The target is the XisI protein: MDKLIYYQNIIKKILTEYQKISVQVPVPDVDEELMFDDERSQYLWFNIGWKQGKRVKGISVYIRIKNEKIYIEEDWTEEGIATELMRLGVPASDIVLAFQPPEVRKYTDFAIV

The starting nanobody, numbered sequentially along its chain, is: QLQLVESGGGLVQPGGSLRLSCEASGFTSSFGRMGWYRQAPGKQRELVAFIARNVNTKYADSVKGRFTISRDNAKNTVYLQMNSLRPEDTAIYYCAKADPSRPPFDLDLYAYWGKGTPVTVSS

Computed backbone of the complex, before any changes:
């Protein structure tokens, strides 16, 4: 399987699993949505709605693929998306913790860019 | 048993500093998404600062630049360093730990809460 297609498929699998678990205990008036764009390699799990009169809108996870590396732009999951990716065989050198400033990325086993 | 124990609150003058600590015990995950909320008299409880795995952080606009959240995973402890304190920071500060099975956006509904530590900022 082509590396790009493999990465796209495991990202969609991971986010679909998180969303499936989350909607089993739904929050009234708040929707959890997935948006996947394979052509641009953009993968988004977000929430939108209303809670107690306040607007709820937020990104739970945002991932994009650039130059055959997986950029984690937003990640509020309990265990971390990078952990799941490595469990599925993605090397740390192909993962960028893009939610961190570039200065601190050099102190990890993950890619800087 | 599941416990969140806050410490470090007290009385401080405006412009002063405090460091809050929250030690978590009894949870199956040694760390995860944890944070600090506060509740002033007559107001709703509000997020102050939150930290996820790998030190992804979020702050309320009213505390950005003054408060810093950090964690020590070996001690299962989360800290809130509060600098440049103002009278409007007066509140009971609660430690919270997100339910690991719940989505990130709904932390208030499914969090485990400590008993709180009072912080008073006045002359």
């Amino acid at each position: 399987m082509d590396k790009l297609i493999y990465y796209q498929n495991i990202i969609k699998k991971i986010l679909t699993e998180y969303q499936k678990i989350s909607v089993q205990v739904p929050v009234p008036d708040v929707d959890e949505e997935l948006m996947f764009d394979d052509e641009r390699s953009q993968y988004l799990w977000f929430n939108i709605g209303w809670k107690q009169g306040k607007r709820v809108k937020g990104i739970s996870v945002y991932i994009r693929i650039k130059n055959e590396k997986i950029y984690i732009e937003e990640d509020w999951t309990e265990e971390g998306i990078a952990t799941e990716l490595m469990r599925l065989g993605v090397p740390a050198s192909d993962i960028v913790l893009a939610f961190q400033p570039p200065e601190v990325r050099k102190y990890t086993d993950f890619a800087i860019v | 048993q599941l416990q969140l124990v806050e410490s470090g609150g007290g009385l401080v003058q405006p412009g002063g500093s405090l460091r809050l600590s929250c030690e978590a015990s009894g949870f199956t995950s040694s760390f995860g998404r944890m944070g600090w909320y506060r509740q002033a008299p007559g107001k709703q409880r509000e997020l102050v600062a939150f930290i996820a795995r790998n030190v992804n952080t979020k702050y309320a606009d009213s505390v950005k630049g003054r408060f810093t959240i950090s964690r020590d995973n070996a001690k299962n402890t989360v800290y809130l360093q509060m600098n440049s304190l103002r009278p409007e920071d007066t509140a009971i500060y609660y430690c919270a730990k997100a339910d690991p099975s719940r989505p990130p956006f709904d932390l208030d509904l499914y969090a485990y809460w400590g008993k709180g530590t009072p912080v008073t900022v006045s002359s």

Every structure and every shift in binding described here is a computed prediction, and none has been checked by measurement.

Our first candidate is D106N, and its predicted affinity for the target decreases. The binder's D106, in CDR3, rests against the target's V27 and forms a salt bridge with its K51. Asparagine has much the same shape but no charge, and the variant cannot be placed reliably on the target. The lost charge is the likely cause. The starting design remains the incumbent, our best so far.

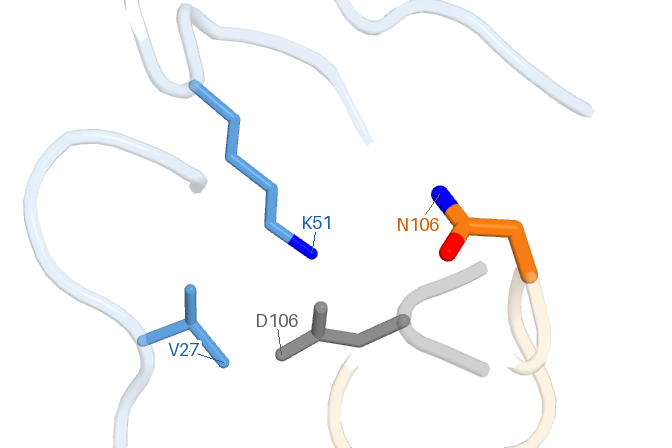
D106N is overlaid on the earlier pose, with the old side chain gray, the new one orange, and target residues V27 and K51 blue. Each close-up shows one of several predicted models, with close polar atoms joined by dashes; the text counts only contacts that most of the models share.

Introducing P104I, also in CDR3, is expected to lower binding. The proline nestles against the target's W45, S60 and W76, whereas isoleucine yields no trustworthy model of the complex. Perhaps a side chain that branches so near the backbone fits poorly where the compact ring sits.

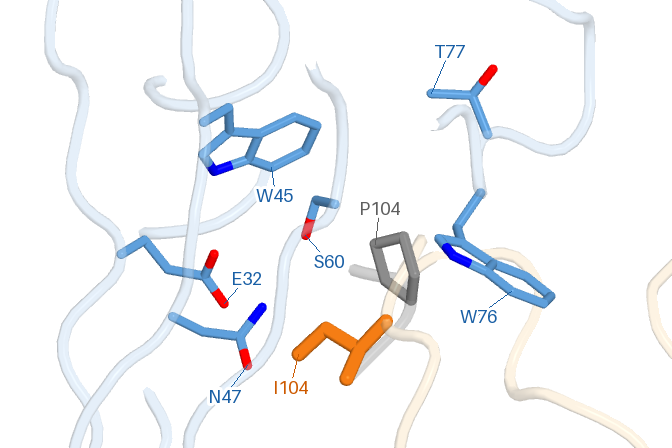
P104I is shown among target residues E32, W45, N47, S60, W76 and T77.

Candidate three, L109Y: predicted binding deteriorates versus the incumbent. This CDR3 leucine only grazes the target's V27 and K51, and with tyrosine the binding mode becomes uncertain. The ring may be too bulky, but such light contacts explain little.

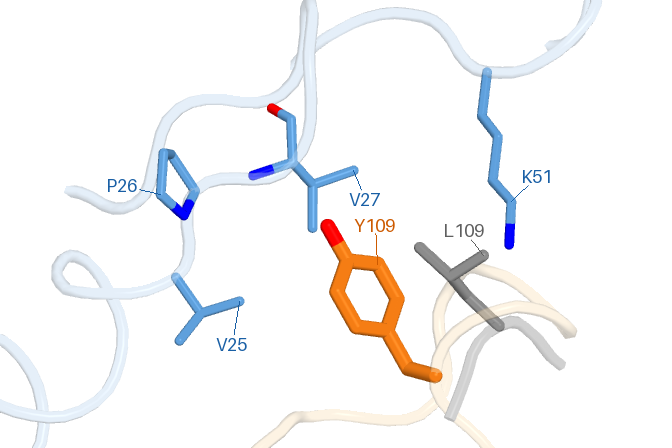
L109Y is overlaid on the earlier pose near target residues V25, P26, V27 and K51.

A52R leaves the binder's modelled hold on the target looser. In CDR2, the alanine's methyl group lies against the target's W76. The arginine variant finds no convincing placement, plausibly because a long, charged side chain has no room beside that tryptophan.

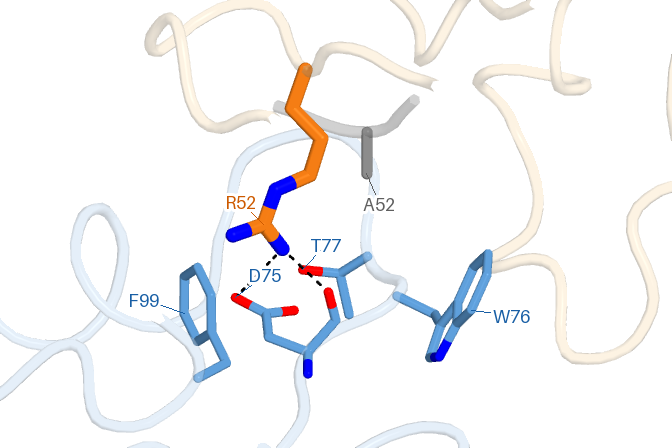
A52R appears with target residues D75, W76, T77 and F99.

The F105L variant's computed affinity drops. The binder's F105 reaches from CDR3 across the target's V27, V30, E32, N47 and V56. Leucine is still hydrophobic, yet it gives no dependable complex, which suggests that this patch needs the breadth of an aromatic ring.

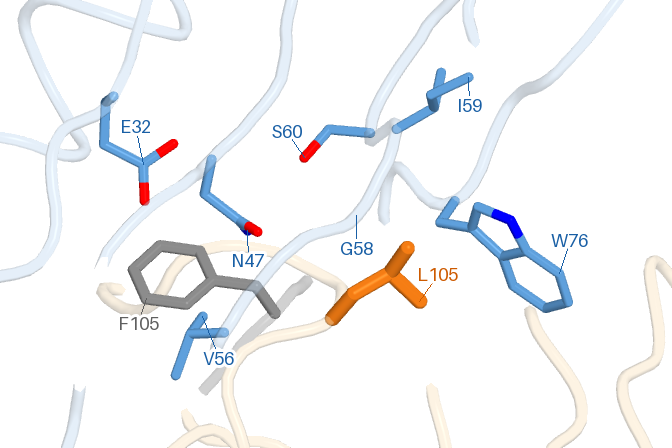
F105L is shown with target residues including E32, N47, V56 and W76.

Introducing G32K and R53H together is predicted to raise binding. In CDR1, the glycine hardly reaches the target's E78. Lysine lies along E78 and E79, with a backbone hydrogen bond to the first and a salt bridge to the second. In CDR2, position 53 gives up its own salt bridge to E79, and the histidine instead hydrogen-bonds to the target's D75 and touches its G80. A lysine suits this acidic loop, though we cannot divide the credit from this pair alone. Both replacements enter the new incumbent.

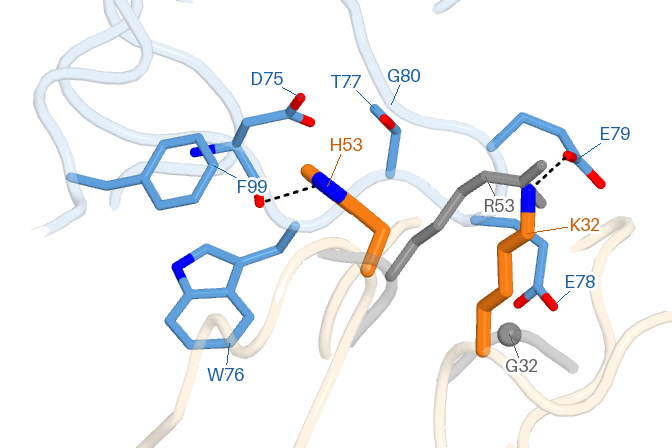
G32K and R53H are shown with target residues D75 through G80 and F99.

Candidate seven, N56D with S101G: predicted binding deteriorates sharply. The binder's N56, in CDR2, hydrogen-bonds to the backbone of the target's D75 and leans on its W76 and F99, while S101, in CDR3, only brushes the target's I21. The variant has no reliable bound structure. Position 56 has more to lose, but either replacement could contribute.

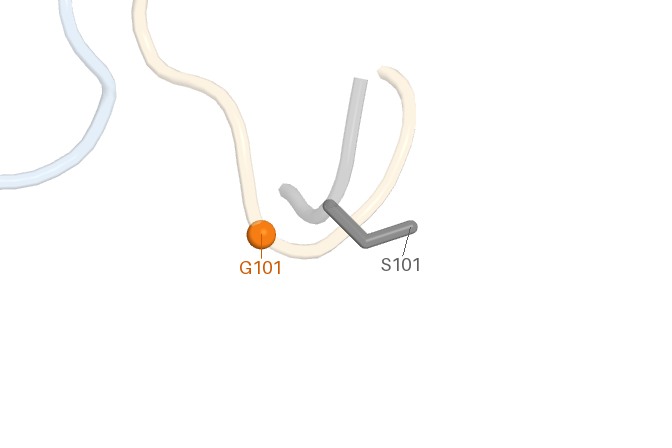
S101G is overlaid on the earlier pose, with no target residue near enough to draw.

S30R leaves the predicted hold far looser than the incumbent's. This CDR1 serine sits at the fringe of the target's E78 and E79, so a positive charge might seem welcome. Yet the arginine variant cannot be positioned with confidence, and the serine's faint contacts do not explain so large a loss.

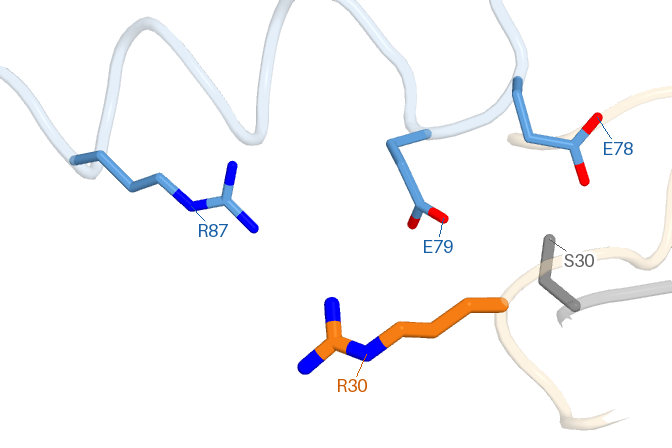
S30R is overlaid on the earlier pose near target residues E78, E79 and R87.

The P104L variant's predicted affinity is roughly maintained. Leucine trades the proline's contacts with the target's W45, S60 and W76 for one with its N47. Meanwhile the binder's P103 takes over at W45, and its S30 engages the target's E78 and E79. These adjustments may compensate, and leucine, branching farther from the backbone than isoleucine, may allow them more easily. Without a clear gain, the incumbent keeps proline.

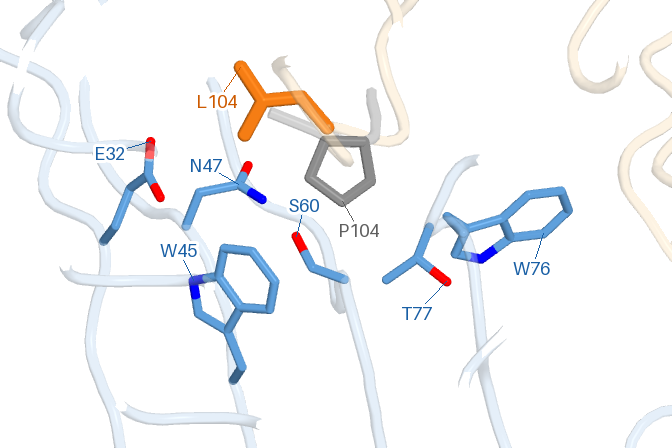
P104L is shown among target residues E32, W45, N47, S60, W76 and T77.

Introducing K32Y is expected to lower binding greatly. Tyrosine cannot reproduce the lysine's salt bridge to the target's E79, and no credible complex emerges. The neighbouring target glutamates, E78 and E79, appear to reward positive charge at binder position 32 more than size.

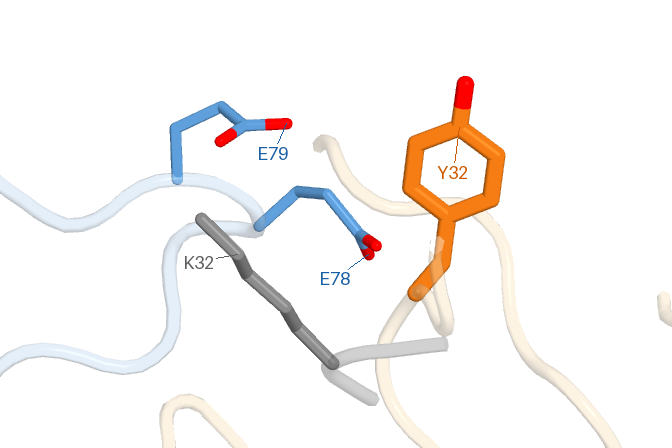
K32Y is overlaid on the earlier pose beside target residues E78 and E79.

Candidate eleven, T57D: computed binding deteriorates severely. This CDR2 threonine makes only glancing contact with the target's W76, and the aspartate variant's placement is unresolved. An added negative charge might be unwelcome near an acidic surface, or might disturb CDR2 itself, but the contacts do not tell us.

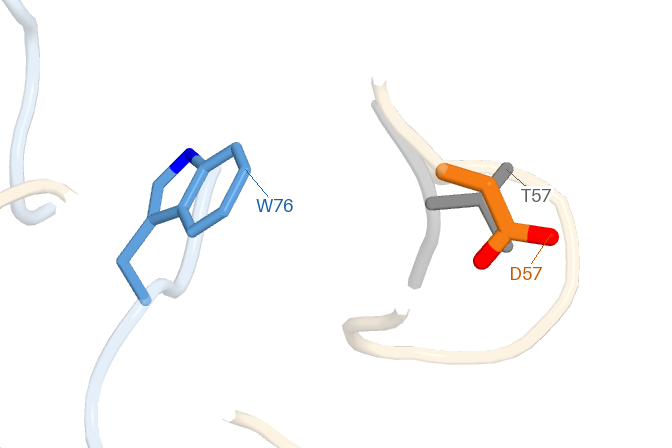
T57D appears beside the target's W76.

N54Y leaves the modelled hold tighter than the incumbent's. The CDR2 asparagine already touches the target's L97 and F99 and makes a backbone hydrogen bond to its Q100. Tyrosine keeps all of these, extends to the target's A82 and F110, and hydrogen-bonds to its T83. A ring tipped with a hydroxyl seems well matched to a hydrophobic patch with a polar edge. Next door, the binder's H53 leaves the target's D75 for the backbone of E79. N54Y is carried forward.

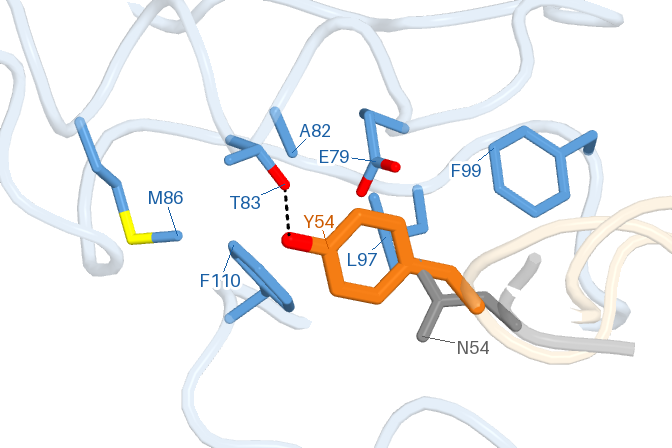
N54Y is shown with target residues including A82, T83, L97, F99 and F110.

The N56Y variant's predicted affinity falls steeply. Tyrosine touches the target's D75 and F99, but lacks the asparagine's hydrogen bond to the D75 backbone and its contact with W76. The binder's A52, H53 and Y54 also lose interactions, with the target's W76, E79 and F99 respectively. New contacts from the binder's R33 to the target's T77, and from its K58 to the target's E74, apparently cannot compensate. The larger ring probably nudges CDR2 out of place.

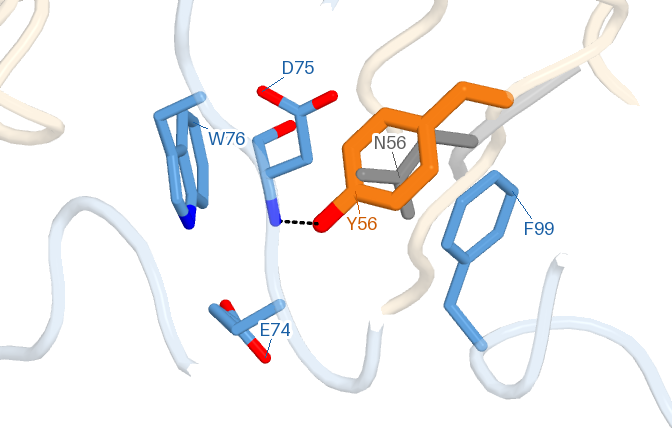
N56Y appears with target residues E74, D75, W76 and F99.

Introducing H53R, which restores the starting residue, is predicted to raise binding. Arginine keeps the histidine's contacts with the target's E79 and G80, including the hydrogen bond to the E79 backbone, and exchanges a hydrogen bond to T83 for a salt bridge with E79. Elsewhere, the binder's Y54 reaches G80, and its framework Q44 hydrogen-bonds to the target's K54. Charge pairing probably drives the gain, hinting that lysine was the useful half of the earlier G32K and R53H pair. This candidate becomes the incumbent.

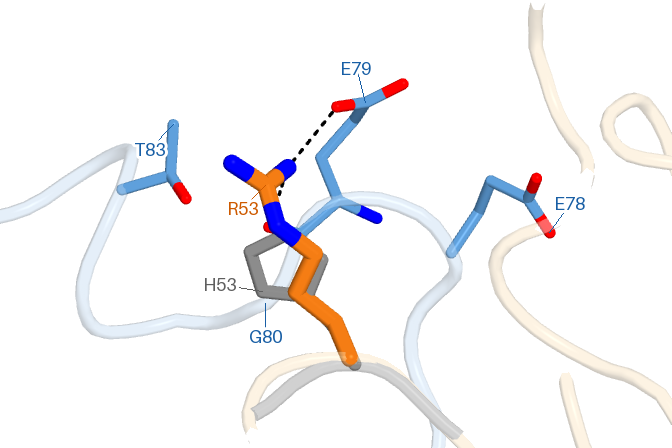
H53R is shown with target residues E78, E79, G80 and T83.

Candidate fifteen, S30N: predicted binding holds about steady. The serine scarcely meets the target's E78, and asparagine makes no lasting contact. This peripheral site seems to accept a small, neutral side chain more readily than arginine. The incumbent keeps serine.

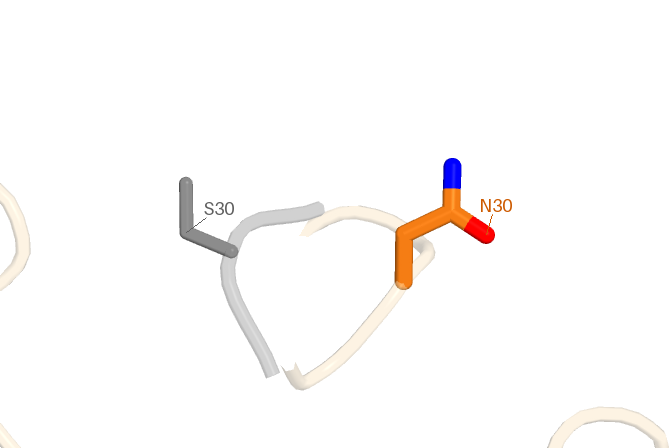
S30N is shown with the old binder overlaid on the new pose and no target residue near enough to draw.

K32G with L109A leaves the computed hold looser. Glycine offers a backbone hydrogen bond to the target's E78, but the lysine's packing and its salt bridge to E79 are gone. Alanine loses the leucine's contact with the target's K51. The binder's R33 and P104 now touch the target's T77, while its Q44 loses the hydrogen bond to the target. Either shortened side chain could account for the decline, and neither is kept.

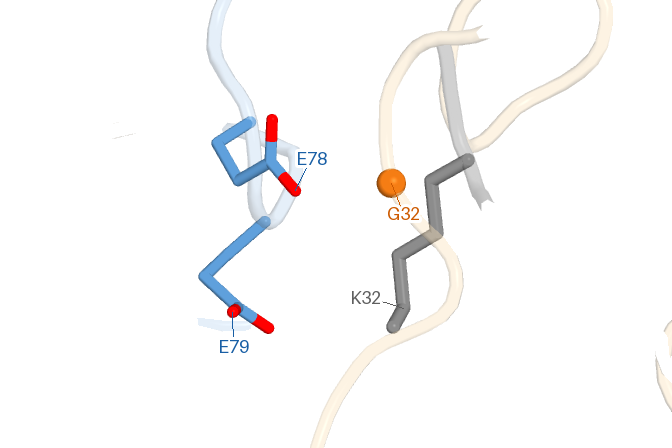
K32G appears beside target residues E78 and E79.

The A52Y variant's predicted affinity decreases dramatically. Where alanine fits against the target's W76, tyrosine gives no well-defined complex. Both a charged and an aromatic replacement have now fared poorly here, which points to size as the shared problem.

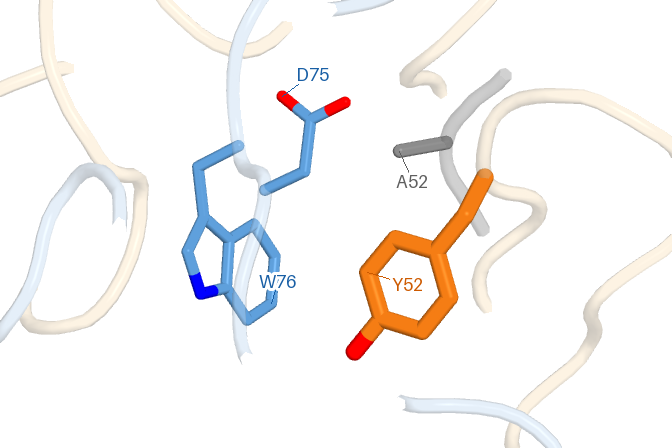
A52Y is shown with target residues D75 and W76.

Introducing N56D alone is expected to lower binding steeply, so this replacement is costly even without S101G. The asparagine hydrogen-bonds to the backbone of the target's D75, and the aspartate variant cannot be placed reliably. Although similar in size, aspartate cannot donate a side-chain hydrogen bond and brings negative charge toward an acidic stretch, either of which could explain the loss. The incumbent stands.

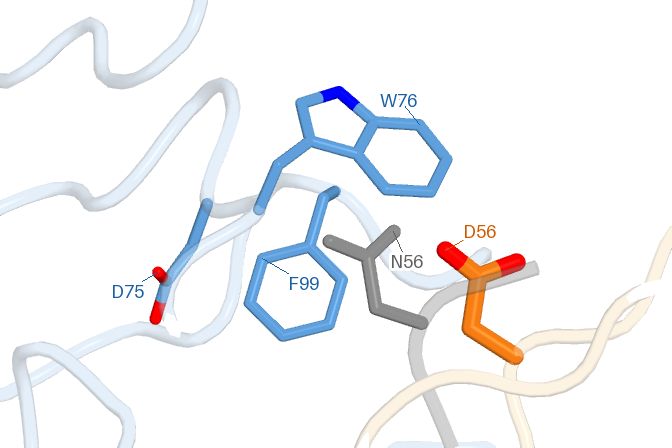
N56D appears with target residues D75, W76 and F99.

The best design overall differs from the start by G32K and N54Y. Its interface is modelled with confidence, and it is predicted to bind far better than the starting nanobody: QLQLVESGGGLVQPGGSLRLSCEASGFTSSFKRMGWYRQAPGKQRELVAFIARYVNTKYADSVKGRFTISRDNAKNTVYLQMNSLRPEDTAIYYCAKADPSRPPFDLDLYAYWGKGTPVTVSS

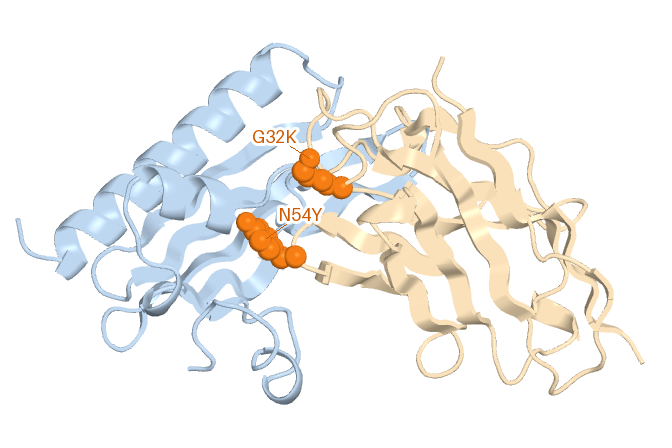
The whole final complex shows the target in pale blue, the binder in pale orange, and the side chains changed from the start as orange spheres.

So what does this target want from a binder? The predictions favor positive charge facing its E78 and E79, supplied by the binder's K32, R33 and R53. They favor tyrosine at binder position 54, covering the target's A82, L97, F99 and F110 and hydrogen-bonding to its T83. Around the target's W76, where the binder's F50 and K58 also rest, they favor a small alanine at 52 and a neutral, hydrogen-bonding asparagine at 56.

In CDR3, the predictions favor an aromatic F105 and an acidic D106 paired with the target's K51. Binder position 104 takes proline or leucine better than isoleucine, and 109 takes leucine better than tyrosine. On the binder, they argue against bulk at 52 or 56, aspartate at 56 or 57, and tyrosine at 32. Even positive charge is favored only where it fits, since arginine at position 30, right beside the target's acidic loop, is predicted to weaken binding greatly.